The target was a calcium-binding protein from a Chloroflexota bacterium.

Target sequence: MDETRLKSLLGEAIAHCYDEEDEFWAIFSALVGRVSYPLQVRIEGEEAILVGMDGAASAPEVGVMARVQRGTEEVVVLLDNVEVVTGDPGSLAWLEVYRYWRGGGR

Starting nanobody, numbered sequentially along the chain: QVQLVESGGGLVRPGGSLRLSCAASGSIVSFFFMGWYRQAPGKQRELVARISESGRAKYADSVKGRFTISRDNAKNAVYLQMNSLKPEDTAVYYCNAKELDPDFTSYWGQGTQVTVSS

Predicted structure:
Amino acid sequence: MDETRLKSLLGEAIAHCYDEEDEFWAIFSALVGRVSYPLQVRIEGEEAILVGMDGAASAPEVGVMARVQRGTEEVVVLLDNVEVVTGDPGSLAWLEVYRYWRGGGR
Amino acid sequence: QVQLVESGGGLVRPGGSLRLSCAASGSIVSFFFMGWYRQAPGKQRELVARISESGRAKYADSVKGRFTISRDNAKNAVYLQMNSLKPEDTAVYYCNAKELDPDFTSYWGQGTQVTVSS
């Protein structure tokens, strides 16, 4: 996705935010509501299923925490460490917006 | 259709206290954040305090230790206890509420005046 499209989506998500903490929760809200779970992902090279995000475990100082099914168990991992294998374009776009914002893109 | 109604503003002497209240009415809506912002003449609106649904609070540095935010989820209400008020706390105080929906929908009250003066 080009940088112009990234900035447009990011701008939509954070249009009414007053600070970086607001921005974090606005983007978290978009990840919860606009990503079409489940998605096939990898964690440290092992296949797993992204099933959602964990609001209780997520915080601005930590990052977004993802709910991932690995075999028969569900674990909570840092979204930064989740590699998406397949997903619809809309879901991939929002995950890319988060990484862009998380990496300092503004 | 959500409406936020503030109350509890007024005139108070330095060192005094006020308690601001804000209640939401309209459609049944669950808010993730509720909070208070303020704007003094000639200044930008600034965050005073914000509290999440789970009760995690954030305060502006200028009010830490003097102000306490709380909420009542059943009433969709948020409160700001303001102690040890100073003249620099004089401002219009605005209630804000945010939904945790895909659009991160935000609502604002009309504001209530707080004046701290001798």

All structures and binding effects reported here were computed, not measured.

## Round 1

Mutant p.Phe33Val/p.Ala57Ile; predicted target binding was enhanced. The starting nanobody could not be placed reliably on the target, but this variant could. Neither Val33 in CDR1 nor Ile57 in CDR2 held a consistent contact, so contacts did not explain the gain. The double mutant became the reference, the design on which further mutations were made.

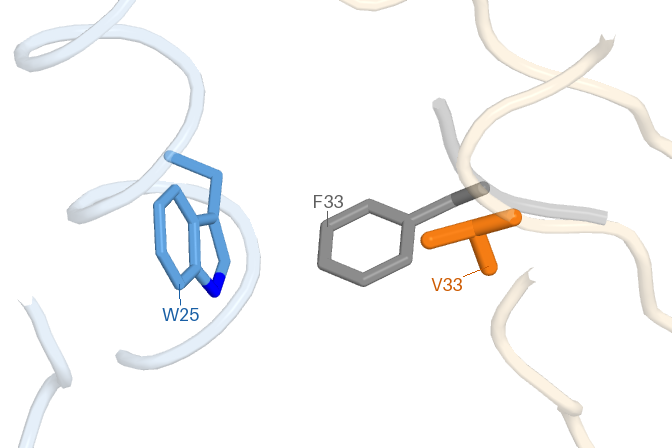
Binder p.Phe33Val near target Trp25, with the old side chain gray, the new one orange and target residues blue. In every panel, a dashed line is a polar contact in that particular model; the text counts only contacts that most of the models share.

## Round 2

The p.Ser106Lys mutation likely made the nanobody a looser binder than the reference. Ser106 in CDR3 had made no lasting contact, and with lysine the placement became uncertain. No lost interaction at this position accounted for the decline, and the mutation was not kept.

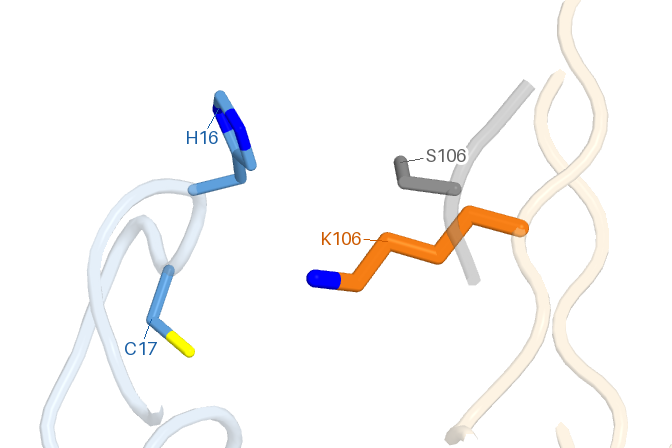
Binder p.Ser106Lys with target His16 and Cys17.

## Round 3

The p.Phe32Asp/p.Ser106Lys variant's engagement with the target likely intensified, and it became the reference. The pose shifted. Binder Phe32 in CDR1 had rested against target Trp25; Asp32 made no regular contact, and Val33 now met that ring. Binder Lys106 formed a salt bridge with target Asp22 and a hydrogen bond to the His16 backbone.

Target Asp19 exchanged its salt bridges with binder Arg50 and Lys58 for a hydrogen bond with framework Tyr37, while binder Pro102 left target Gly33. Since Lys106 alone had been unfavorable, replacing Phe32 probably allowed a pose in which the lysine was useful.

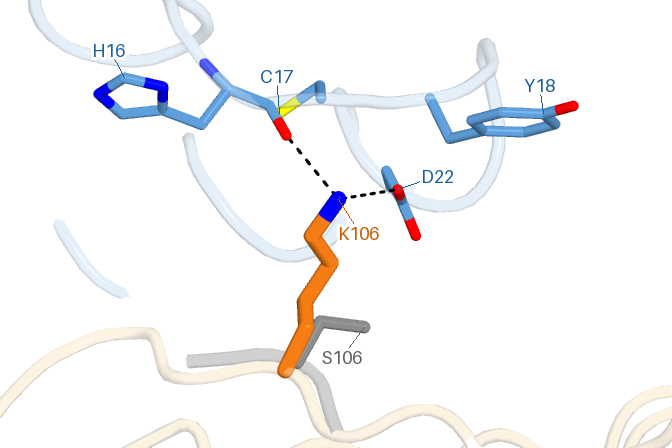
Binder p.Ser106Lys with target His16, Cys17, Tyr18 and Asp22, the old binder overlaid on the new pose.

## Round 4

In the p.Ser54Asn/p.Leu100Phe variant, the predicted bond with the target was much weaker than in the reference, with no dependable pose. Binder Ser54 in CDR2 had hydrogen-bonded to the backbone of target Ala56. Binder Leu100 in CDR3 had lain against target Trp25 and Phe28, its backbone bonded to Ser29. Both replacements were bulkier, and either could have crowded its site.

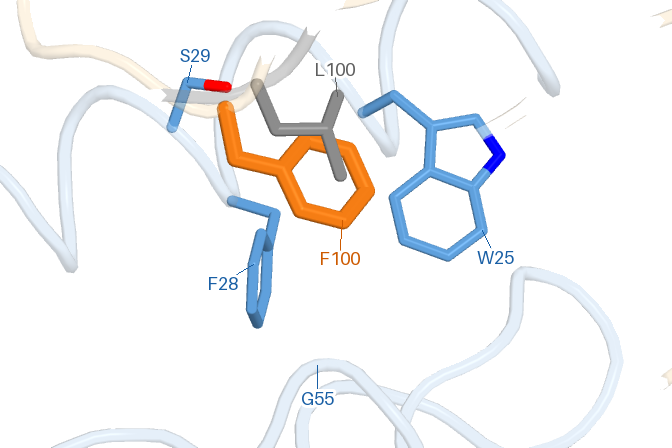
Binder p.Leu100Phe with target Trp25, Phe28, Ser29 and Gly55.

## Round 5

Mutant p.Leu100His/p.Phe104Leu; computed target binding was greatly diminished, and the pose became uncertain. Both CDR3 residues had covered a target helix, with binder Phe104 against Asp22, Trp25 and Ala26 and its backbone bonded to Ser29. Histidine added polarity beside the target's aromatic rings, while leucine removed a broad, flat surface. Either change could have loosened this packing.

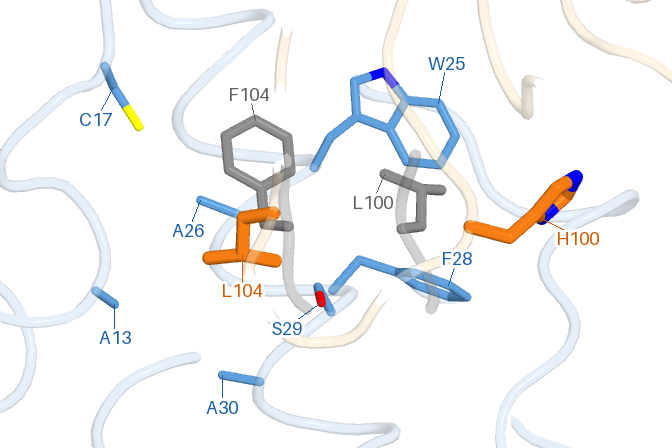
Binder p.Leu100His/p.Phe104Leu overlaid on the earlier pose, with target residues including Trp25, Ala26, Phe28 and Ser29.

## Round 6

The p.Lys58Val/p.Lys98Val pair likely made the nanobody a far looser binder than the reference, and left its placement unresolved. Binder Lys58 in CDR2 had only grazed target Glu21 and Glu61, whereas Lys98 in CDR3 had paired with target Asp22 and leaned on Trp25. Valine offered neither the charge nor the reach. Losing Lys98 seemed the likelier cause, although it was not tested alone.

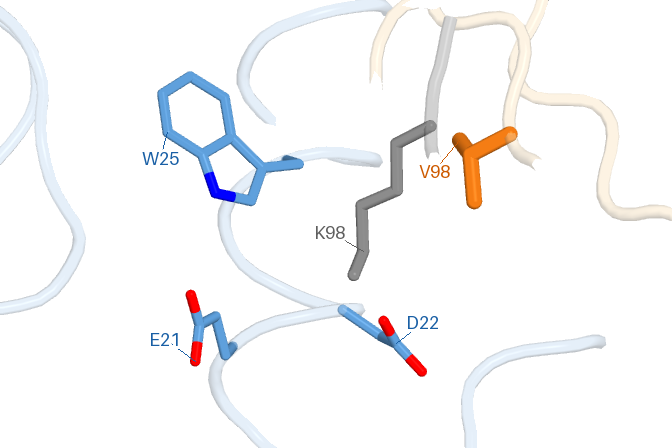
Binder p.Lys98Val with target Glu21, Asp22 and Trp25.

## Round 7

The p.Ser54Gly variant's engagement with the target likely intensified. This came despite losing the hydrogen bond from binder Ser54 to target Ala56, which glycine only brushed. The contacts did not explain the gain, but a smaller, more flexible residue may have eased the fit of CDR2 against this target loop. The variant became the reference.

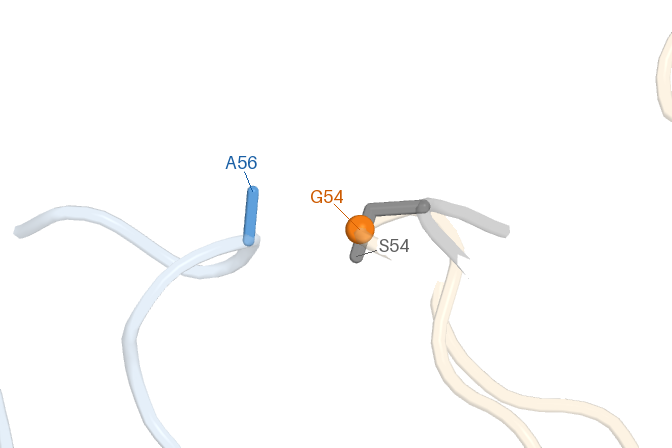
Binder p.Ser54Gly beside target Ala56.

## Round 8

In the p.Gly54Asp variant, the modelled bond with the target was much weaker than in the reference. The light contact between binder Gly54 and target Ala56 gave way to an unsettled pose. Aspartate probably brought too much bulk to this spot, and its negative charge may also have suited the acidic target poorly.

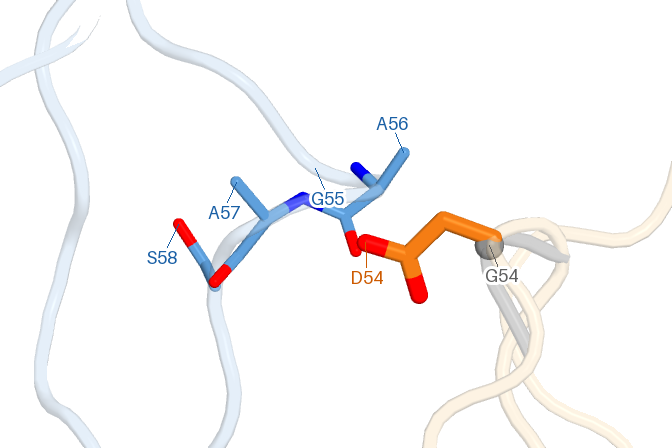
Binder p.Gly54Asp overlaid on the earlier pose, with target Gly55, Ala56, Ala57 and Ser58.

## Round 9

Mutant p.Arg56Asn/p.Leu100Phe; predicted target binding was sharply diminished. Binder Arg56 in CDR2 had hydrogen-bonded to the backbone of target Ala57, but the shorter asparagine only skimmed Ala59. Binder Phe100 still met target Trp25 and Phe28, yet neither it nor Phe104 retained a backbone bond to Ser29.

In the framework, Arg45 lost its hold on target Tyr18, while Trp108 gained contact with Tyr18 and Leu47 with target Glu21. The added packing apparently did not make up for the lost hydrogen bonds, and neither mutation could be singled out.

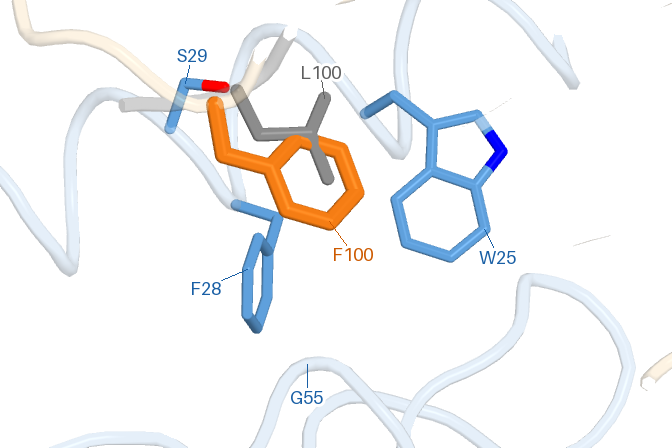
Binder p.Leu100Phe with target Trp25, Phe28, Ser29 and Gly55.

## Round 10

The p.Arg50Glu/p.Lys58Gly pair likely made the nanobody a much looser binder than the reference, with no reliable placement. Binder Arg50 in CDR2 had formed salt bridges with target Glu21 and Glu61, while Lys58 had only been at the edge of Glu61. Putting a negative charge between two glutamates was the more plausible cause, though glycine could also have destabilized CDR2.

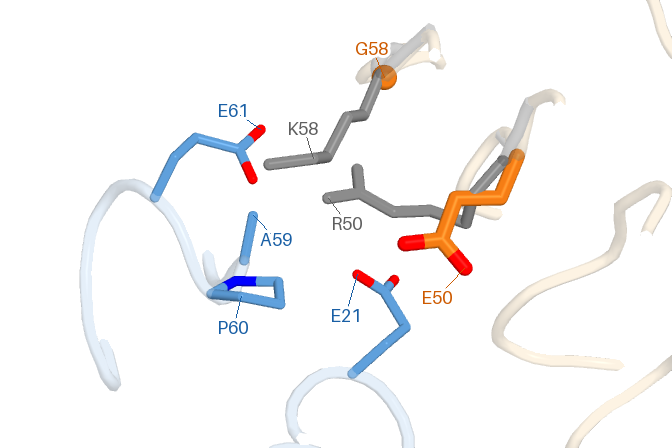
Binder p.Arg50Glu/p.Lys58Gly overlaid on the earlier pose, with target Glu21, Ala59, Pro60 and Glu61.

## Round 11

The p.Ser52Gly/p.Gly54Ala variant's engagement with the target likely remained steady. Binder position 52 lost a faint contact with target Ala56, and Ala54 brushed that residue as glycine had. Position 54 thus seemed to accept a methyl group, at least alongside Gly52. The reference was unchanged.

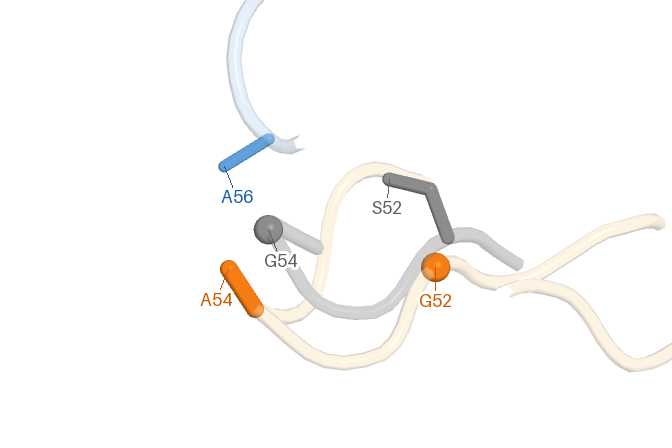
Binder p.Ser52Gly/p.Gly54Ala beside target Ala56.

## Round 12

In the p.Phe104Ile/p.Lys106Leu variant, the predicted bond with the target was far weaker than in the reference, and the pose was indeterminate. Binder Phe104 had covered target Trp25, Ala26 and Ser29, and isoleucine offered less surface. Leucine could reproduce neither the salt bridge from binder Lys106 to target Asp22 nor its hydrogen bond to His16. Both losses may have contributed.

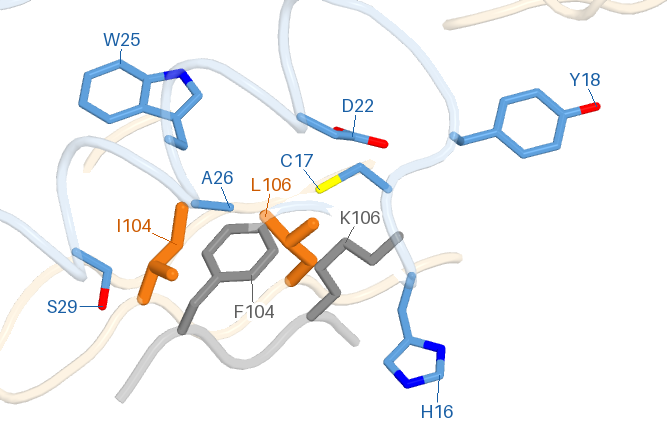
Binder p.Phe104Ile/p.Lys106Leu with target residues including His16, Asp22, Trp25, Ala26 and Ser29.

## Round 13

Mutant p.Glu53Asn/p.Lys58Tyr; computed target binding was enhanced. Binder Glu53 in CDR2 had had no consistent partner, whereas Asn53 lightly touched target Ala56. Binder Tyr58 grazed target Glu61 as lysine had, and framework Leu47 gained contact with target Glu21. Removing a negative charge near an acidic target may have helped, but these modest changes did not show which mutation mattered. Both were carried into the new reference.

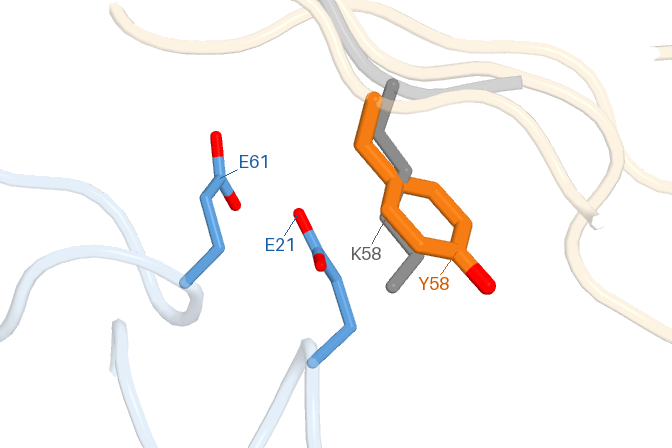
Binder p.Lys58Tyr with target Glu21 and Glu61.

## Round 14

The p.Arg50Lys/p.Phe104Trp pair likely made the nanobody a far looser binder than the reference, with no trustworthy pose. Binder Arg50 had lain against target Pro60 while bridging Glu21 and Glu61. Lysine kept the charge but lacked the broad guanidinium group suited to engaging both acids. Tryptophan may also have been too large for the place of binder Phe104 against target Asp22, Trp25 and Ala26.

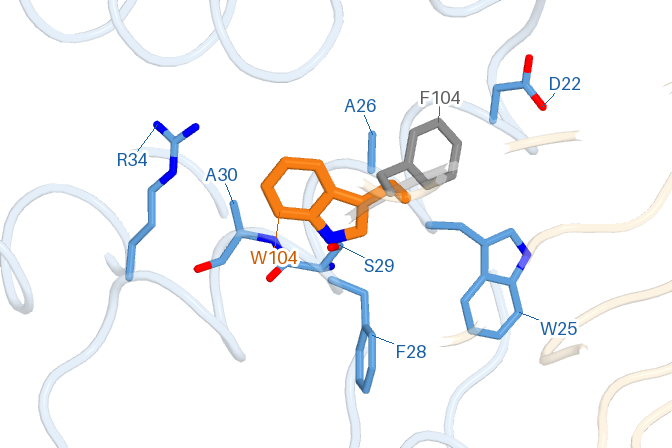
Binder p.Phe104Trp overlaid on the earlier pose, with target residues including Asp22, Trp25, Ala26 and Ser29.

## Round 15

The p.Arg56Leu/p.Lys106Arg variant's engagement with the target likely faded severely, and its position became uncertain. Binder Arg56 had stretched along target Ala57, Ala59 and Val62, donating a hydrogen bond that a leucine side chain could not. Arginine at binder position 106 preserved the charge, but may have fitted less well than lysine between target His16 and Asp22. The two effects were not separated.

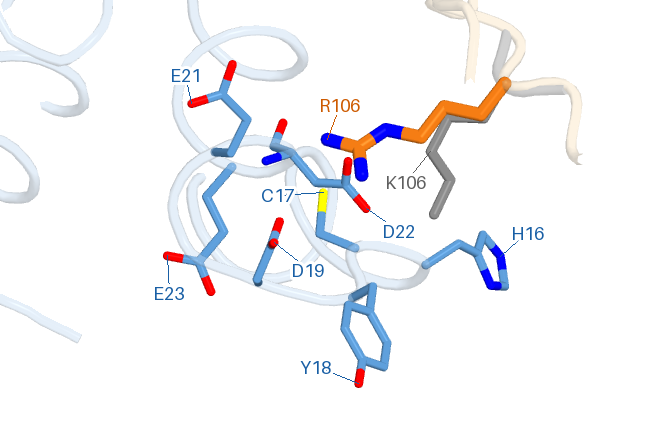
Binder p.Lys106Arg overlaid on the earlier pose, with target residues including His16, Tyr18 and Asp22.

## Round 16

In the p.Arg50His/p.Asp103Leu variant, the expected bond with the target was much weaker than in the reference, and no clear pose emerged. Histidine, shorter and mostly uncharged, was a poor candidate to maintain the salt bridges from binder Arg50 to target Glu21 and Glu61. Binder Asp103 in CDR3 had only skimmed target Ser29, although replacing it might have altered the loop's shape.

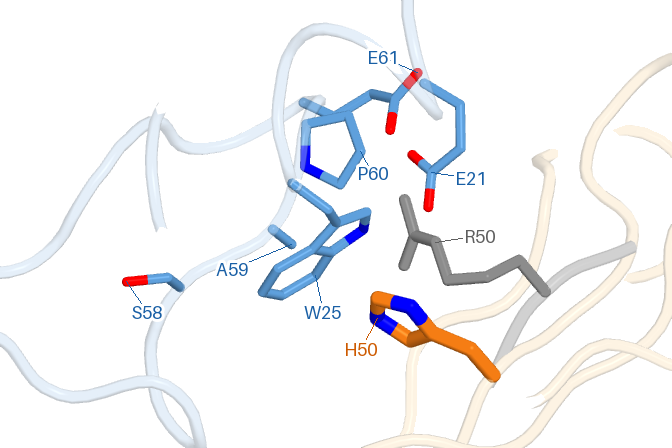
Binder p.Arg50His with target residues including Glu21, Trp25, Pro60 and Glu61.

## Round 17

Mutant p.Leu100Val/p.Lys106Leu; predicted target binding was greatly diminished, and the nanobody could not be placed with confidence. Valine shortened the binder side chain that had reached target Trp25 and Phe28. Leucine at 106 again removed the amino group that had engaged target His16 and Asp22. Either loss could have undermined the hold of CDR3.

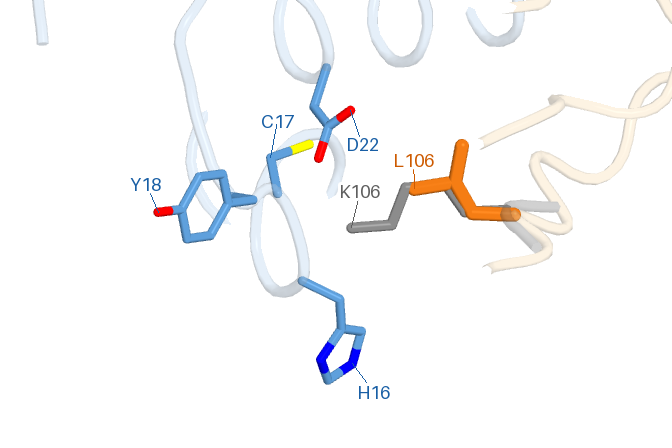
Binder p.Lys106Leu overlaid on the earlier pose, with target His16, Cys17, Tyr18 and Asp22.

## Round 18

The p.Phe104Ile mutation likely made the nanobody a looser binder than the reference, so it was not kept. Binder Ile104 retained contact with target Trp25 and Ala26 and the backbone bond to Ser29, but no longer reached Asp22. The phenyl ring probably covered the helix better. The pose survived, suggesting that p.Lys106Leu had contributed to the larger loss in round 12, although the reference had changed since then.

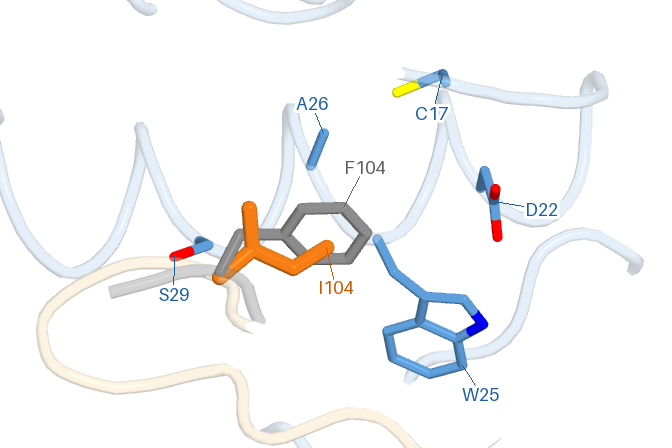
Binder p.Phe104Ile with target Cys17, Asp22, Trp25, Ala26 and Ser29.

## The best design and the target's preferences

The round 13 design was the best overall, with a confidently modelled interface and much better predicted binding than the start. It carried p.Phe32Asp/p.Phe33Val/p.Glu53Asn/p.Ser54Gly/p.Ala57Ile/p.Lys58Tyr/p.Ser106Lys.

Final sequence: QVQLVESGGGLVRPGGSLRLSCAASGSIVSFDVMGWYRQAPGKQRELVARISNGGRIYYADSVKGRFTISRDNAKNAVYLQMNSLKPEDTAVYYCNAKELDPDFTKYWGQGTQVTVSS

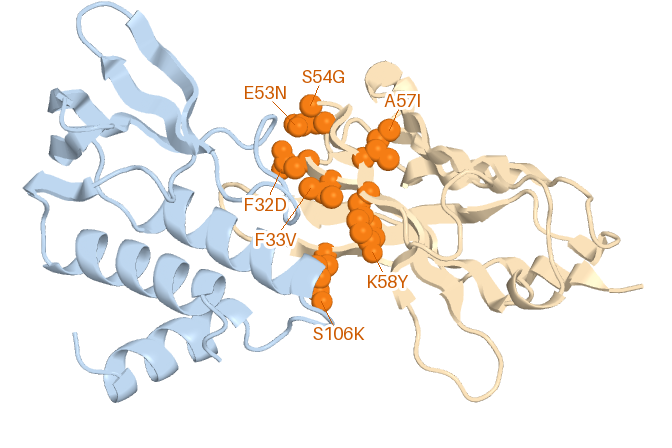
The final complex, with the target pale blue, the binder pale orange and side chains that differ from the start as orange spheres.

The predictions favored a hydrophobic patch flanked by positive charges. Binder Val33, Leu100 and Phe104 gathered around target Trp25, with Leu100 also reaching Phe28 and both CDR3 backbones bonding to Ser29. Binder Lys98 and Lys106 paired with target Asp22, the benefit of Lys106 appearing only once Phe32 had become aspartate. Binder Arg50 bridged target Glu21 and Glu61.

At the edges, the models favored a long hydrogen-bond donor, binder Arg56, along target Ala57 to Val62, and a very small residue at binder position 54 beside target Ala56. Framework Tyr37, Arg45 and Leu47 completed the interface against target Tyr18, Asp19 and Glu21, and were never mutated.

The predictions argued against aspartate at binder position 54 and isoleucine at 104, each tested alone. Evidence from paired mutations, which was less specific, also favored leaving the charges at 50, 56, 98 and 106 in place, avoiding even lysine–arginine swaps at 50 and 106, and preserving the size and shape of Leu100 and Phe104.